Tuning a minibinder against a glyoxalase-like protein

The target is a glyoxalase-like domain-containing protein from Geodermatophilus. Its binding site spans two helical stretches, a short strand and the neighbouring loops.

Target sequence: MPGTLPHPGGAPATTRGPAARRTGGGCASLVGVPGPTAWVHAFVDVPAEHAGTARAFWSAVTGWPPGDPWPGHPEFVSLTPPSGAPYLHVQTVDHVPRVHLDLLGDPAADVARLERLGAVRGYRGDGWQAMTSPAGLPFCVCDESRPHRRPGAAVWPGGHRSRPVQLCVDVPARQHDGERDFWRAATGWADEPADAPGSSRLVHRAESALQLLVQRLGPDDGGTRARAHLDLGTDDLGAEVARVQALGARVLWPGEGFVALADPVGLPFCVTRNDPDR

Starting binder, 63 residues: MTVEEIIAVMRENPDVKELTEEQVRGIAERIYKILKLADLSEENKEAIVRLLFAQFFQELMNQ

The predicted pose of the binder on its target:
């Protein structure tokens, strides 16, 4: 099952939050769909001693070289596709590795609404607000107004394609339904049946870079908080798994239509049959 | 992994013959900057070099 991973989510976000800085202002005008956000960005958060490894690995996995450190916020580096807007970033942090997400929207308008839906506000930055979901997932609401165009999938030697397509929110079983309802309401995205039992897929009606999968963790997980991981979509599961292994990933376990892996710093992710062109 | 070691791996790809020495070194230095702080096996670093060279070669040829 995609997103059923052995590594529990990290500690709750601190008051320092994910510290997501502007990638370019608000995004509400880009999307032809009424709703609070059109795009989600993903962040691979790693301690400084692992940042070089994470940048090298995820740059090779995506084919997107690391850009310059963000102006005024050198802890952030975007992975830069040849066209379209970057949506995967590596952040240097002072806690254990994790994945977090940013909702692109308008913090002034969105924070009160998200609180009414059950999120809790944390540290506030300039143009962004750290939040915690009802099941404890850290995220940010960031001001973003620039147009976003989705990058295309990479075509690898041999012809297969892949791209990061899905952010999976892995939720302890008793909190799952509330967390799913939160993300459905928070995004306003369509709720499509997922292939995996006990999972819900949230898909933006205009083509966003990442869709969300809200997934129920098994009863043996032991974690008390939601966590997130990235899913690669590919048209050739075997070829993509072999490729990421050659780059330094390690298989954790195979599933139906996906393989769970760890990156070189131990961060879980999946390779899935999700369409890399969607 | 040194710039010279990166160049040696890049030369395994026959496309390298399409490039000037300045272009070869420029790509190798880009890859070096990506890999210099990475804690990966030499085998994984070599795989990353092969893949990033192919991507950077395509970028250069499409300019």
């Amino acid at each position: 099952m995609p997103g059923t991973l052995p590594h529990p989510g990290g500690a709750p976000a601190t008051t320092r939050g994910p510290a997501a800085r502007r990638t370019g202002g608000g995004c509400a005008s880009l999307v032809g769909v009424p709703g609070p956000t059109a795009w989600v960005h993903a962040f691979v958060d790693v301690p400084a001693e692992h940042a070089g490894t994470a940048r090298a690995f995820w740059s090779a996995v995506t084919g997107w070289p690391p850009g310059d450190p963000w102006p005024g916020h050198p802890e952030f580096v975007s992975l830069t596709p040849p066209s379209g807007a970057p949506y995967l970033h590596v952040q240097t942090v002072d806690h254990v590795p994790r994945v977090h997400l940013d909702l692109l929207g308008d913090p002034a308008a969105d924070v009160a609404r998200l609180e009414r839906l059950g999120a809790v506000r944390g540290y506030r930055g300039d143009g962004w607000q750290a939040m915690t979901s009802p099941a404890g997932l850290p995220f940010c609401v960031c001001d973003e107004s620039r147009p976003h165009r989705r990058p295309g999938a990479a075509v690898w030697p041999g012809g297969h394609r892949s791209r990061p397509v899905q952010l999976c929110v892995d939720v302890p079983a008793r909190q799952h339904d509330g967390e799913r309802d939160f993300w459905r309401a928070a995004t306003g995205w369509a709720d499509e049946p997922a292939d995996a039992p006990g999972s819900s897929r949230l898909v933006h009606r205009a083509e966003s870079a990442l869709q969300l999968l809200v997934q129920r963790l098994g009863p043996d997980d032991g974690g008390t908080r939601a966590r997130a991981h990235l899913d690669l979509g590919t048209d050739d599961l075997g070829a993509e798994v072999a490729r990421v292994q050659a780059l330094g990933a390690r298989v954790l376990w195979p599933g139906e239509g996906f393989v769970a892996l760890a990156d070189p710093v131990g961060l879980p992710f999946c390779v899935t049959r999700n369409d890399p062109d969607r | 992994m040194t710039v010279e070691e990166i160049i040696a791996v890049m030369r395994e790809n026959p496309d390298v013959k399409e490039l000037t020495e300045e272009q070869v070194r420029g790509i190798a230095e880009r890859i070096y900057k990506i890999l210099k702080l990475a804690d990966l096996s030499e085998e994984n670093k070599e795989a990353i070099v092969r893949l990033l060279f192919a991507q950077f070669f395509q970028e250069l040829m499409n300019q």

All structures and effects on binding here are computed, not measured. Each step mutates the best binder so far, called the parent. Mutated positions always belong to the binder.

What happens with L to V at position 40, L to F at 51 and F to Y at 56? L40 touches target T53 and P264, L51 meets target W156, R243 and L247, and F56 rests on target P65.

Result: Predicted binding is severely impaired, and no reliable pose emerges. Any of these altered hydrophobic contacts could be responsible.

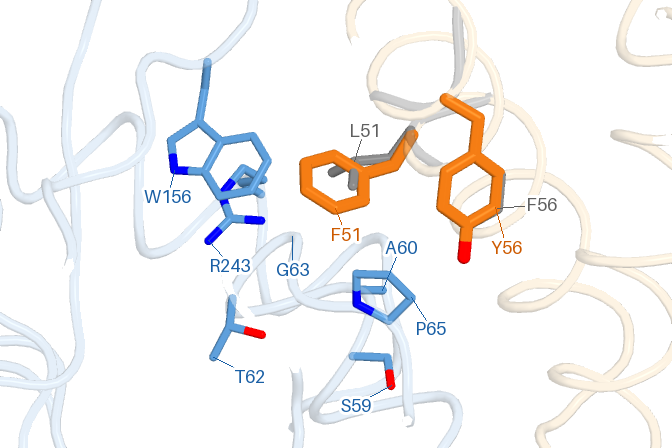
L51F and F56Y on the parent's pose near target P65, W156 and R243, with old side chains gray, new ones orange and target residues blue. Dashes in these pictures mark polar contacts in a single prediction; some don't hold up in repeat predictions, and the text doesn't count them.

What about A to H at position 54? This alanine, in the binder's fourth helix, has no steady target contact.

Result: The mutation is predicted to improve binding and is carried forward. H54 hydrogen bonds to the backbone of target V155 and lies against W156 and P157, while binder L52 gains contact with target A60. Histidine probably reaches a strand that alanine cannot.

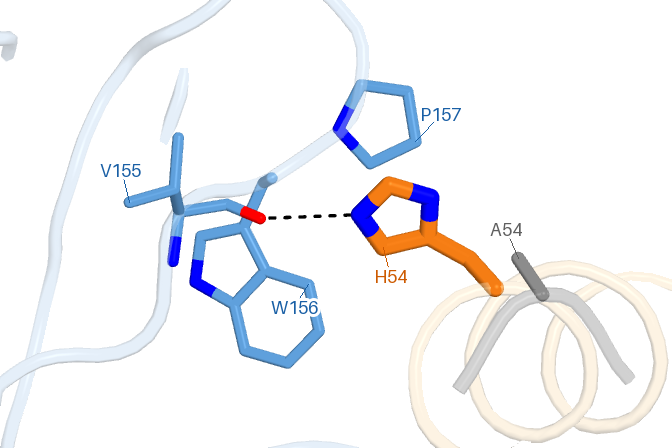
A54H beside target V155, W156 and P157.

How does A to L at position 47 fare? Earlier in the same helix, A47 sits against target A246.

Result: Modelled binding is greatly impaired. Leucine touches target A246 and L247, but binder N44, I48 and L52 lose contact with target G248, L247 and A60, respectively. The extra bulk may wedge the helix away.

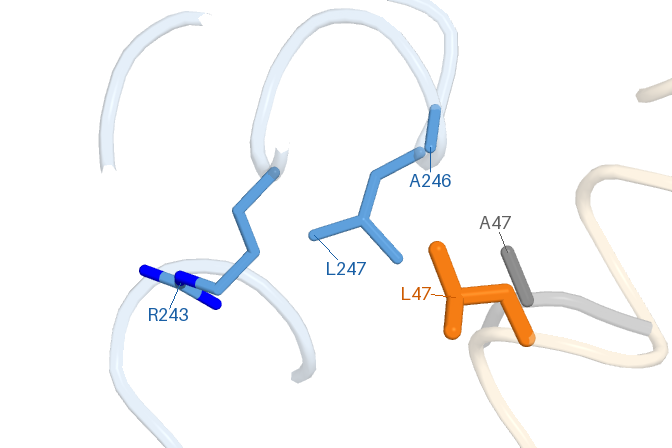
A47L beside target R243, A246 and L247.

What follows from I to M at position 34, L to K at 37 and E to R at 59? I34, in the third helix, contacts target A56 and P66. L37 only grazes target G52, T53 and R55, and E59 brushes target P65 and P82.

Result: The trio is predicted to impair binding sharply, leaving no dependable pose. Losing I34, the best packed, is a plausible but unisolated cause.

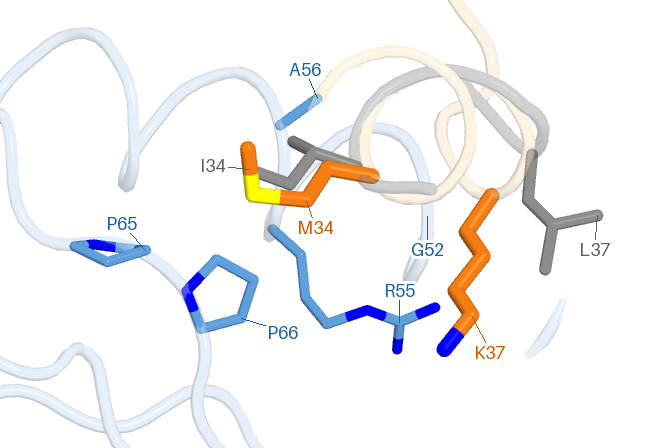
I34M and L37K on the parent's pose near target G52, A56 and P66.

What does L to E at position 40 do? This loop leucine lies against target T53 and P264.

Result: Computed binding is heavily impaired, and the binder cannot be placed confidently. A carboxylate is probably costly to bury where leucine covers nonpolar surface.

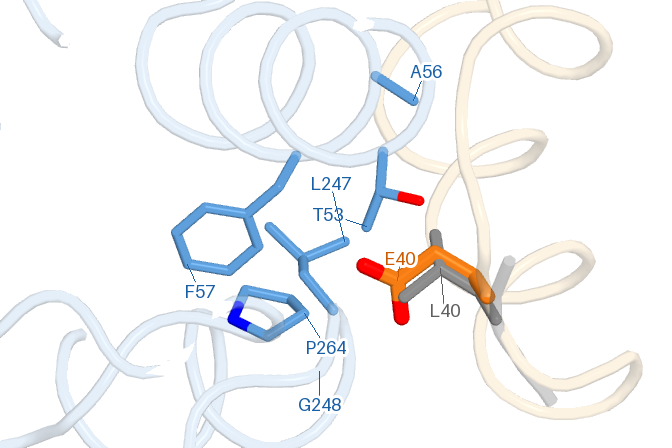
L40E on the parent's pose near target T53, F57 and P264.

And N to L at position 44? From the fourth helix, N44 hydrogen bonds to the backbone of target A246 and touches L247 and G248.

Result: This is predicted to impair binding severely, with no settled pose. Leucine is similar in size but its side chain cannot hydrogen bond, which likely explains the loss.

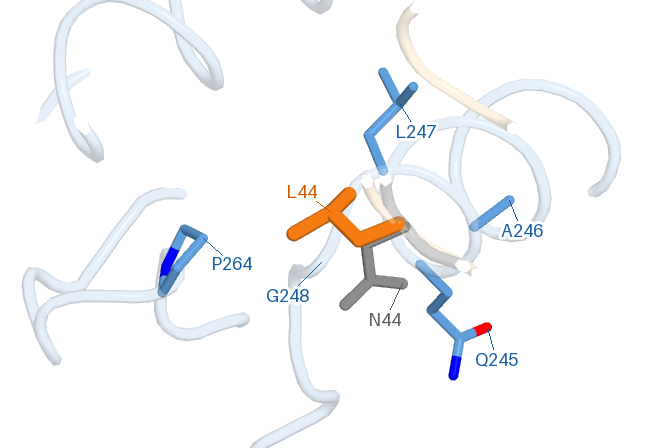
N44L on the parent's pose near target A246, L247 and G248.

What comes of F to H at position 56? The phenylalanine ring rests on target P65.

Result: Predicted binding suffers greatly, and no convincing complex forms. Proline may pair better with phenylalanine's broad hydrophobic face than with a smaller, more polar ring.

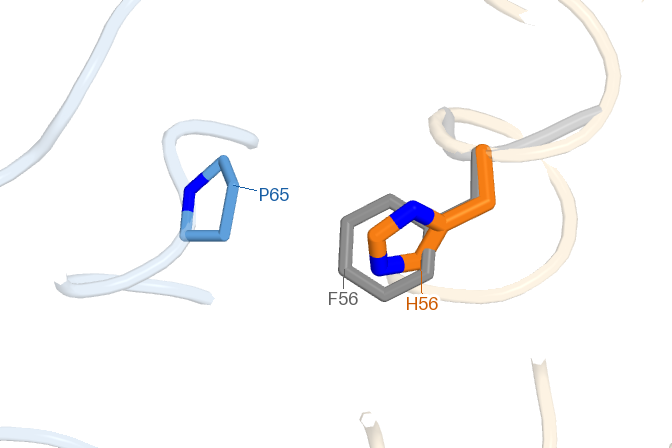
F56H on the parent's pose near target P65.

How about I to V at position 48, H to F at 54 and Q to Y at 55? I48 contacts target A56, A60 and L247, H54 bonds to target V155, and Q55 touches target G63 and W156.

Result: The step is predicted to impair binding strongly and yields no trustworthy pose. Valine's shorter reach, the missing histidine bond or tyrosine's bulk could each contribute.

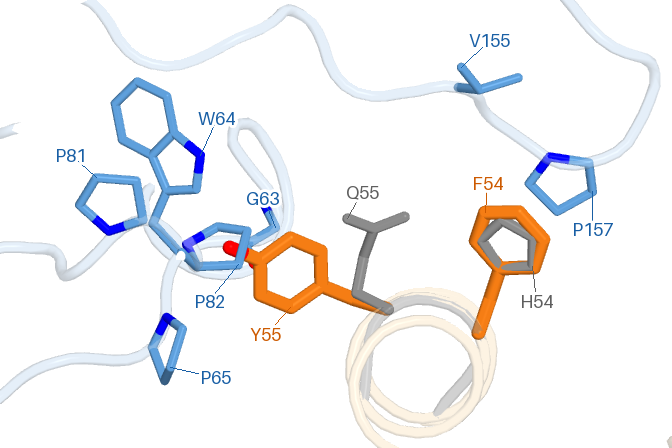
H54F and Q55Y on the parent's pose near target G63, V155 and P157.

What happens with I to M at position 34, A to K at 38 and E to F at 59? I34 meets target A56 and P66. A38 skims target G52, T53 and A56, and E59 is similarly peripheral.

Result: Modelled binding is badly impaired, with no reliable placement. Both variants carrying M34 fare poorly, but both also replace E59, so the cause stays open.

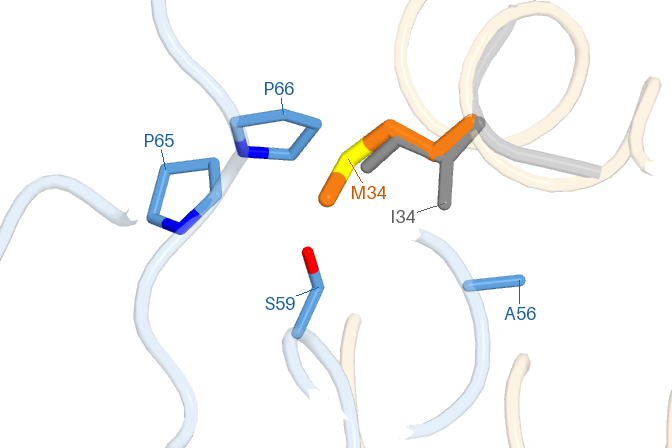
I34M on the parent's pose near target A56, S59 and P66.

What does Q to K at position 55 change? The glutamine lies against target G63 and W156.

Result: Predicted binding is essentially unchanged, and the parent stays. Lysine keeps target W156 and bonds to the backbone of V155, but leaves G63. Binder L51 gains target P157 while binder L52 loses target A60, so the gains and losses may cancel.

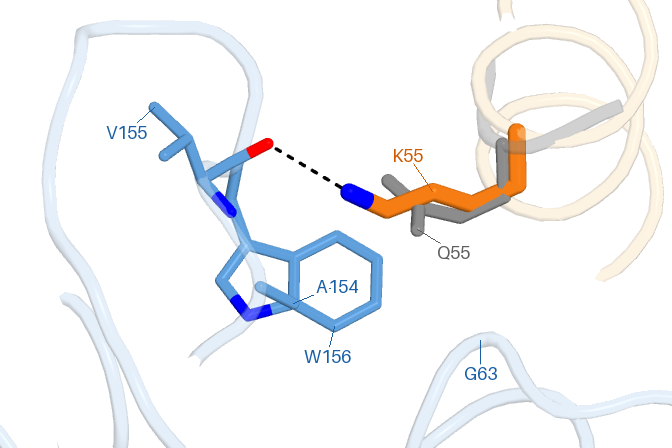
Q55K beside target G63, V155 and W156.

How do L to F at position 37, A to G at 47 and L to K at 52 fare? L37 sits in a loop at the interface rim, A47 touches target A246, and L52 touches target A60.

Result: Together they are predicted to impair binding greatly, without a credible pose. Glycine may loosen the helix, and lysine may put charge into a nonpolar contact.

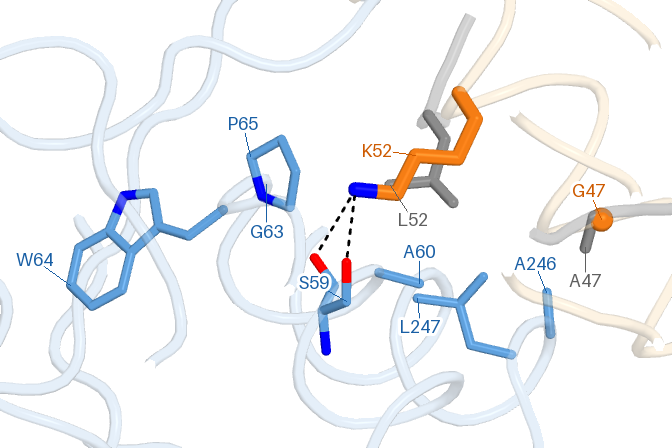
A47G and L52K on the parent's pose near target A60 and A246.

What about L to K at position 37 with L to M at both 51 and 52? L37 grazes target G52, T53 and R55, L51 contacts target W156, R243 and L247, and L52 meets target A60.

Result: This combination is predicted to improve binding and becomes the parent. Both methionines keep the leucines' contacts, with M51 adding target P157 and M52 adding target G63 and P65. K37 stays marginal. Flexible, unbranched methionine may follow this surface more closely, though no single mutation can be credited.

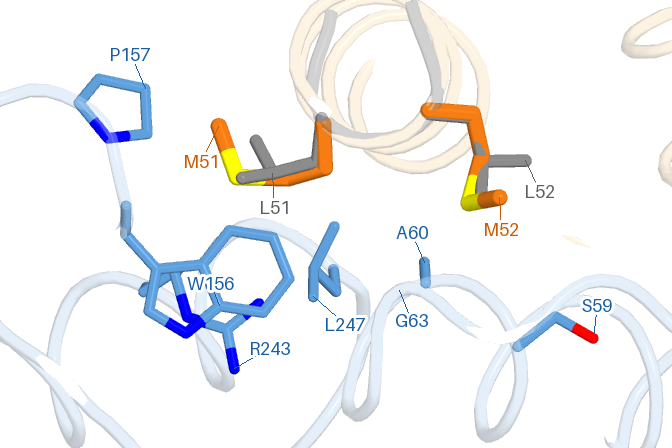
L51M and L52M beside target A60, G63, W156 and P157.

What follows from N to R at position 44, I to V at 48 and M to R at 51? N44 bonds to target A246, and all three touch target L247.

Result: Computed binding is severely impaired, and the pose becomes uncertain. Two long, charged side chains probably fit poorly in this closely packed region, and valine may leave a gap.

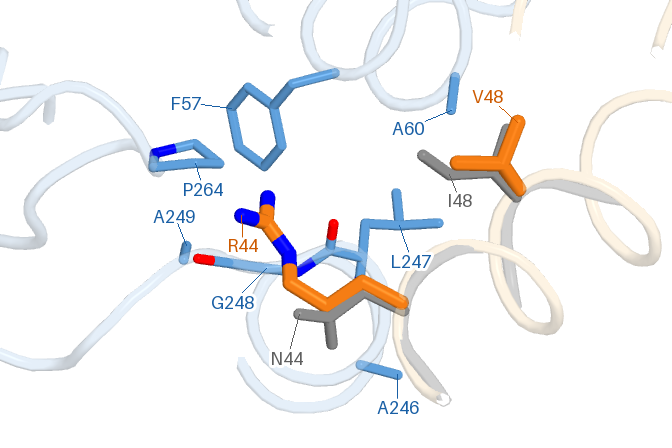
N44R and I48V on the parent's pose near target A60, A246 and L247.

And I to R at position 34, K to G at 37 and F to L at 56? I34 contacts target A56 and P66, K37 brushes target G52 and T53, and F56 covers target P65.

Result: These mutations are predicted to impair binding sharply, with no clear docking arrangement. Disturbed packing on the adjacent target prolines is one possible reason.

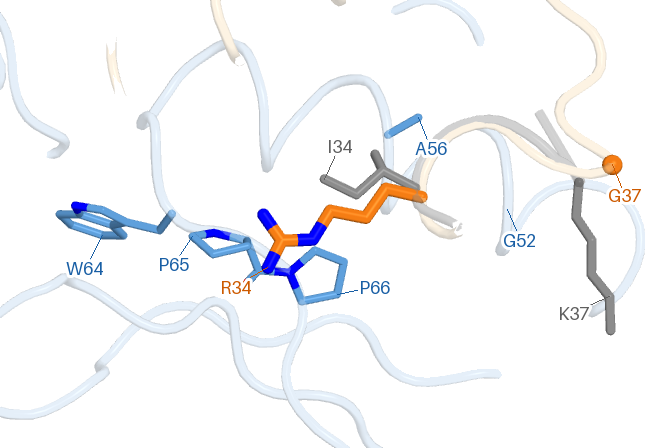
I34R and K37G on the parent's pose near target G52, A56 and P66.

What does A to I at position 47 do? In this parent, A47 touches target A246 and L247.

Result: Predicted binding is heavily impaired, and no dependable pose remains. As with leucine, the space seems too tight for a larger side chain.

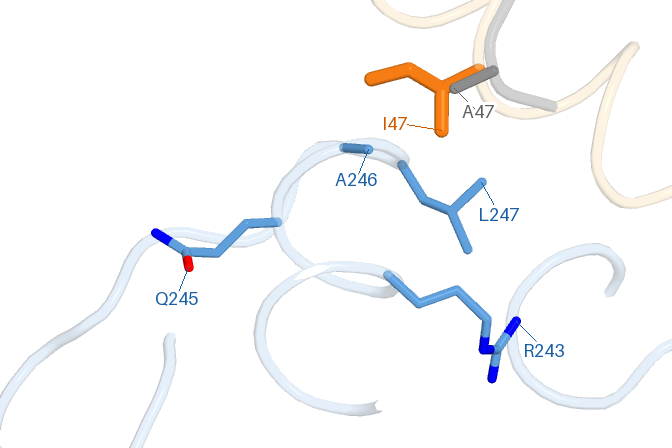
A47I on the parent's pose near target R243, A246 and L247.

How does D to S at position 39 fare? This loop residue hydrogen bonds through its backbone to target T53.

Result: The swap is predicted to impair binding greatly, leaving the placement unresolved. Serine has the same backbone, so the contacts do not explain this.

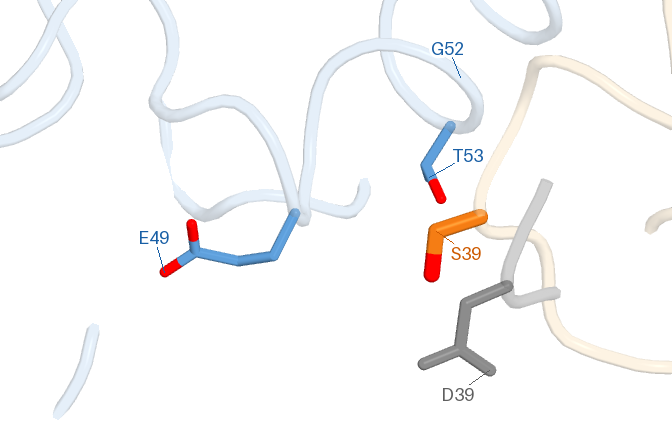
D39S on the parent's pose near target E49, G52 and T53.

What comes of A to E at position 38, L to Y at 40 and E to I at 43? L40 lies against target T53 and P264, while A38 skims target G52, T53 and A56, and E43 grazes target A246.

Result: Modelled binding is strongly impaired, with no reliable pose. Every variant replacing L40 fares poorly, making tyrosine a suspect, although the other mutations may matter too.

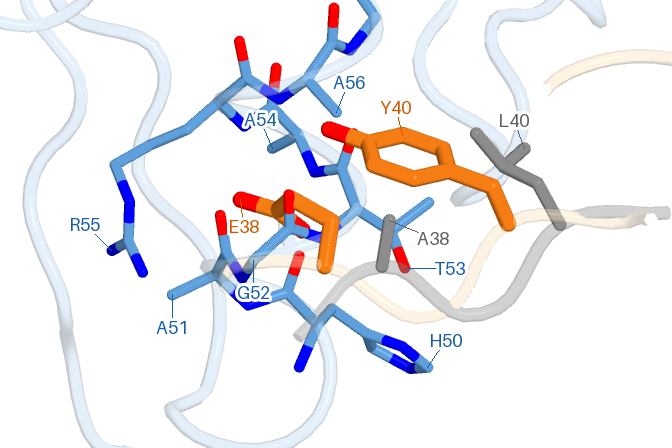
A38E and L40Y on the parent's pose near target G52, T53 and A56.

The best design carries A to H at position 54, L to K at 37, and L to M at 51 and 52. It is predicted to bind far better than the start, with a confidently modelled interface.

Final sequence: MTVEEIIAVMRENPDVKELTEEQVRGIAERIYKILKKADLSEENKEAIVRMMFHQFFQELMNQ

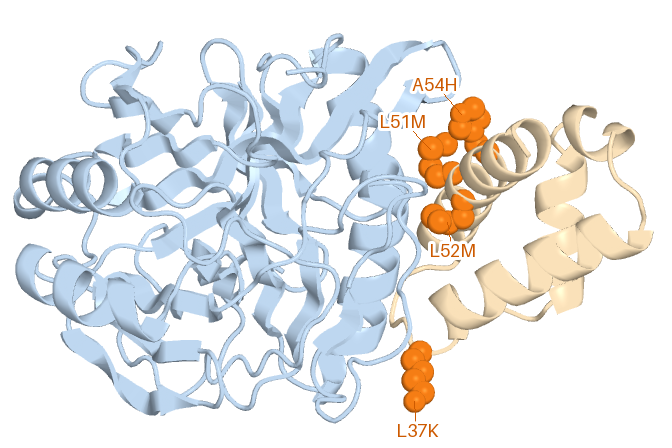
The final complex, with the target pale blue, the binder pale orange and side chains that differ from the start as orange spheres.

For this target, the predictions favor a closely fitted, mostly hydrophobic helix that also hydrogen bonds to the target's backbone. Binder N44 and H54 supply those bonds, to target A246 and V155. Between them, the preferred pattern is a small alanine at 47, isoleucine at 48, and flexible methionines at 51 and 52, the methionines having been tested only together and alongside K37. Position 55 accepts glutamine or lysine against target W156.

Around that core, the predictions favor phenylalanine at 56 on target P65, leucine at 40 against target T53 and P264, aspartate at 39 and, less certainly, isoleucine at 34. They argue against bulk at 47, negative charge at 40, a polar ring at 56 and giving up the hydrogen bond at 44.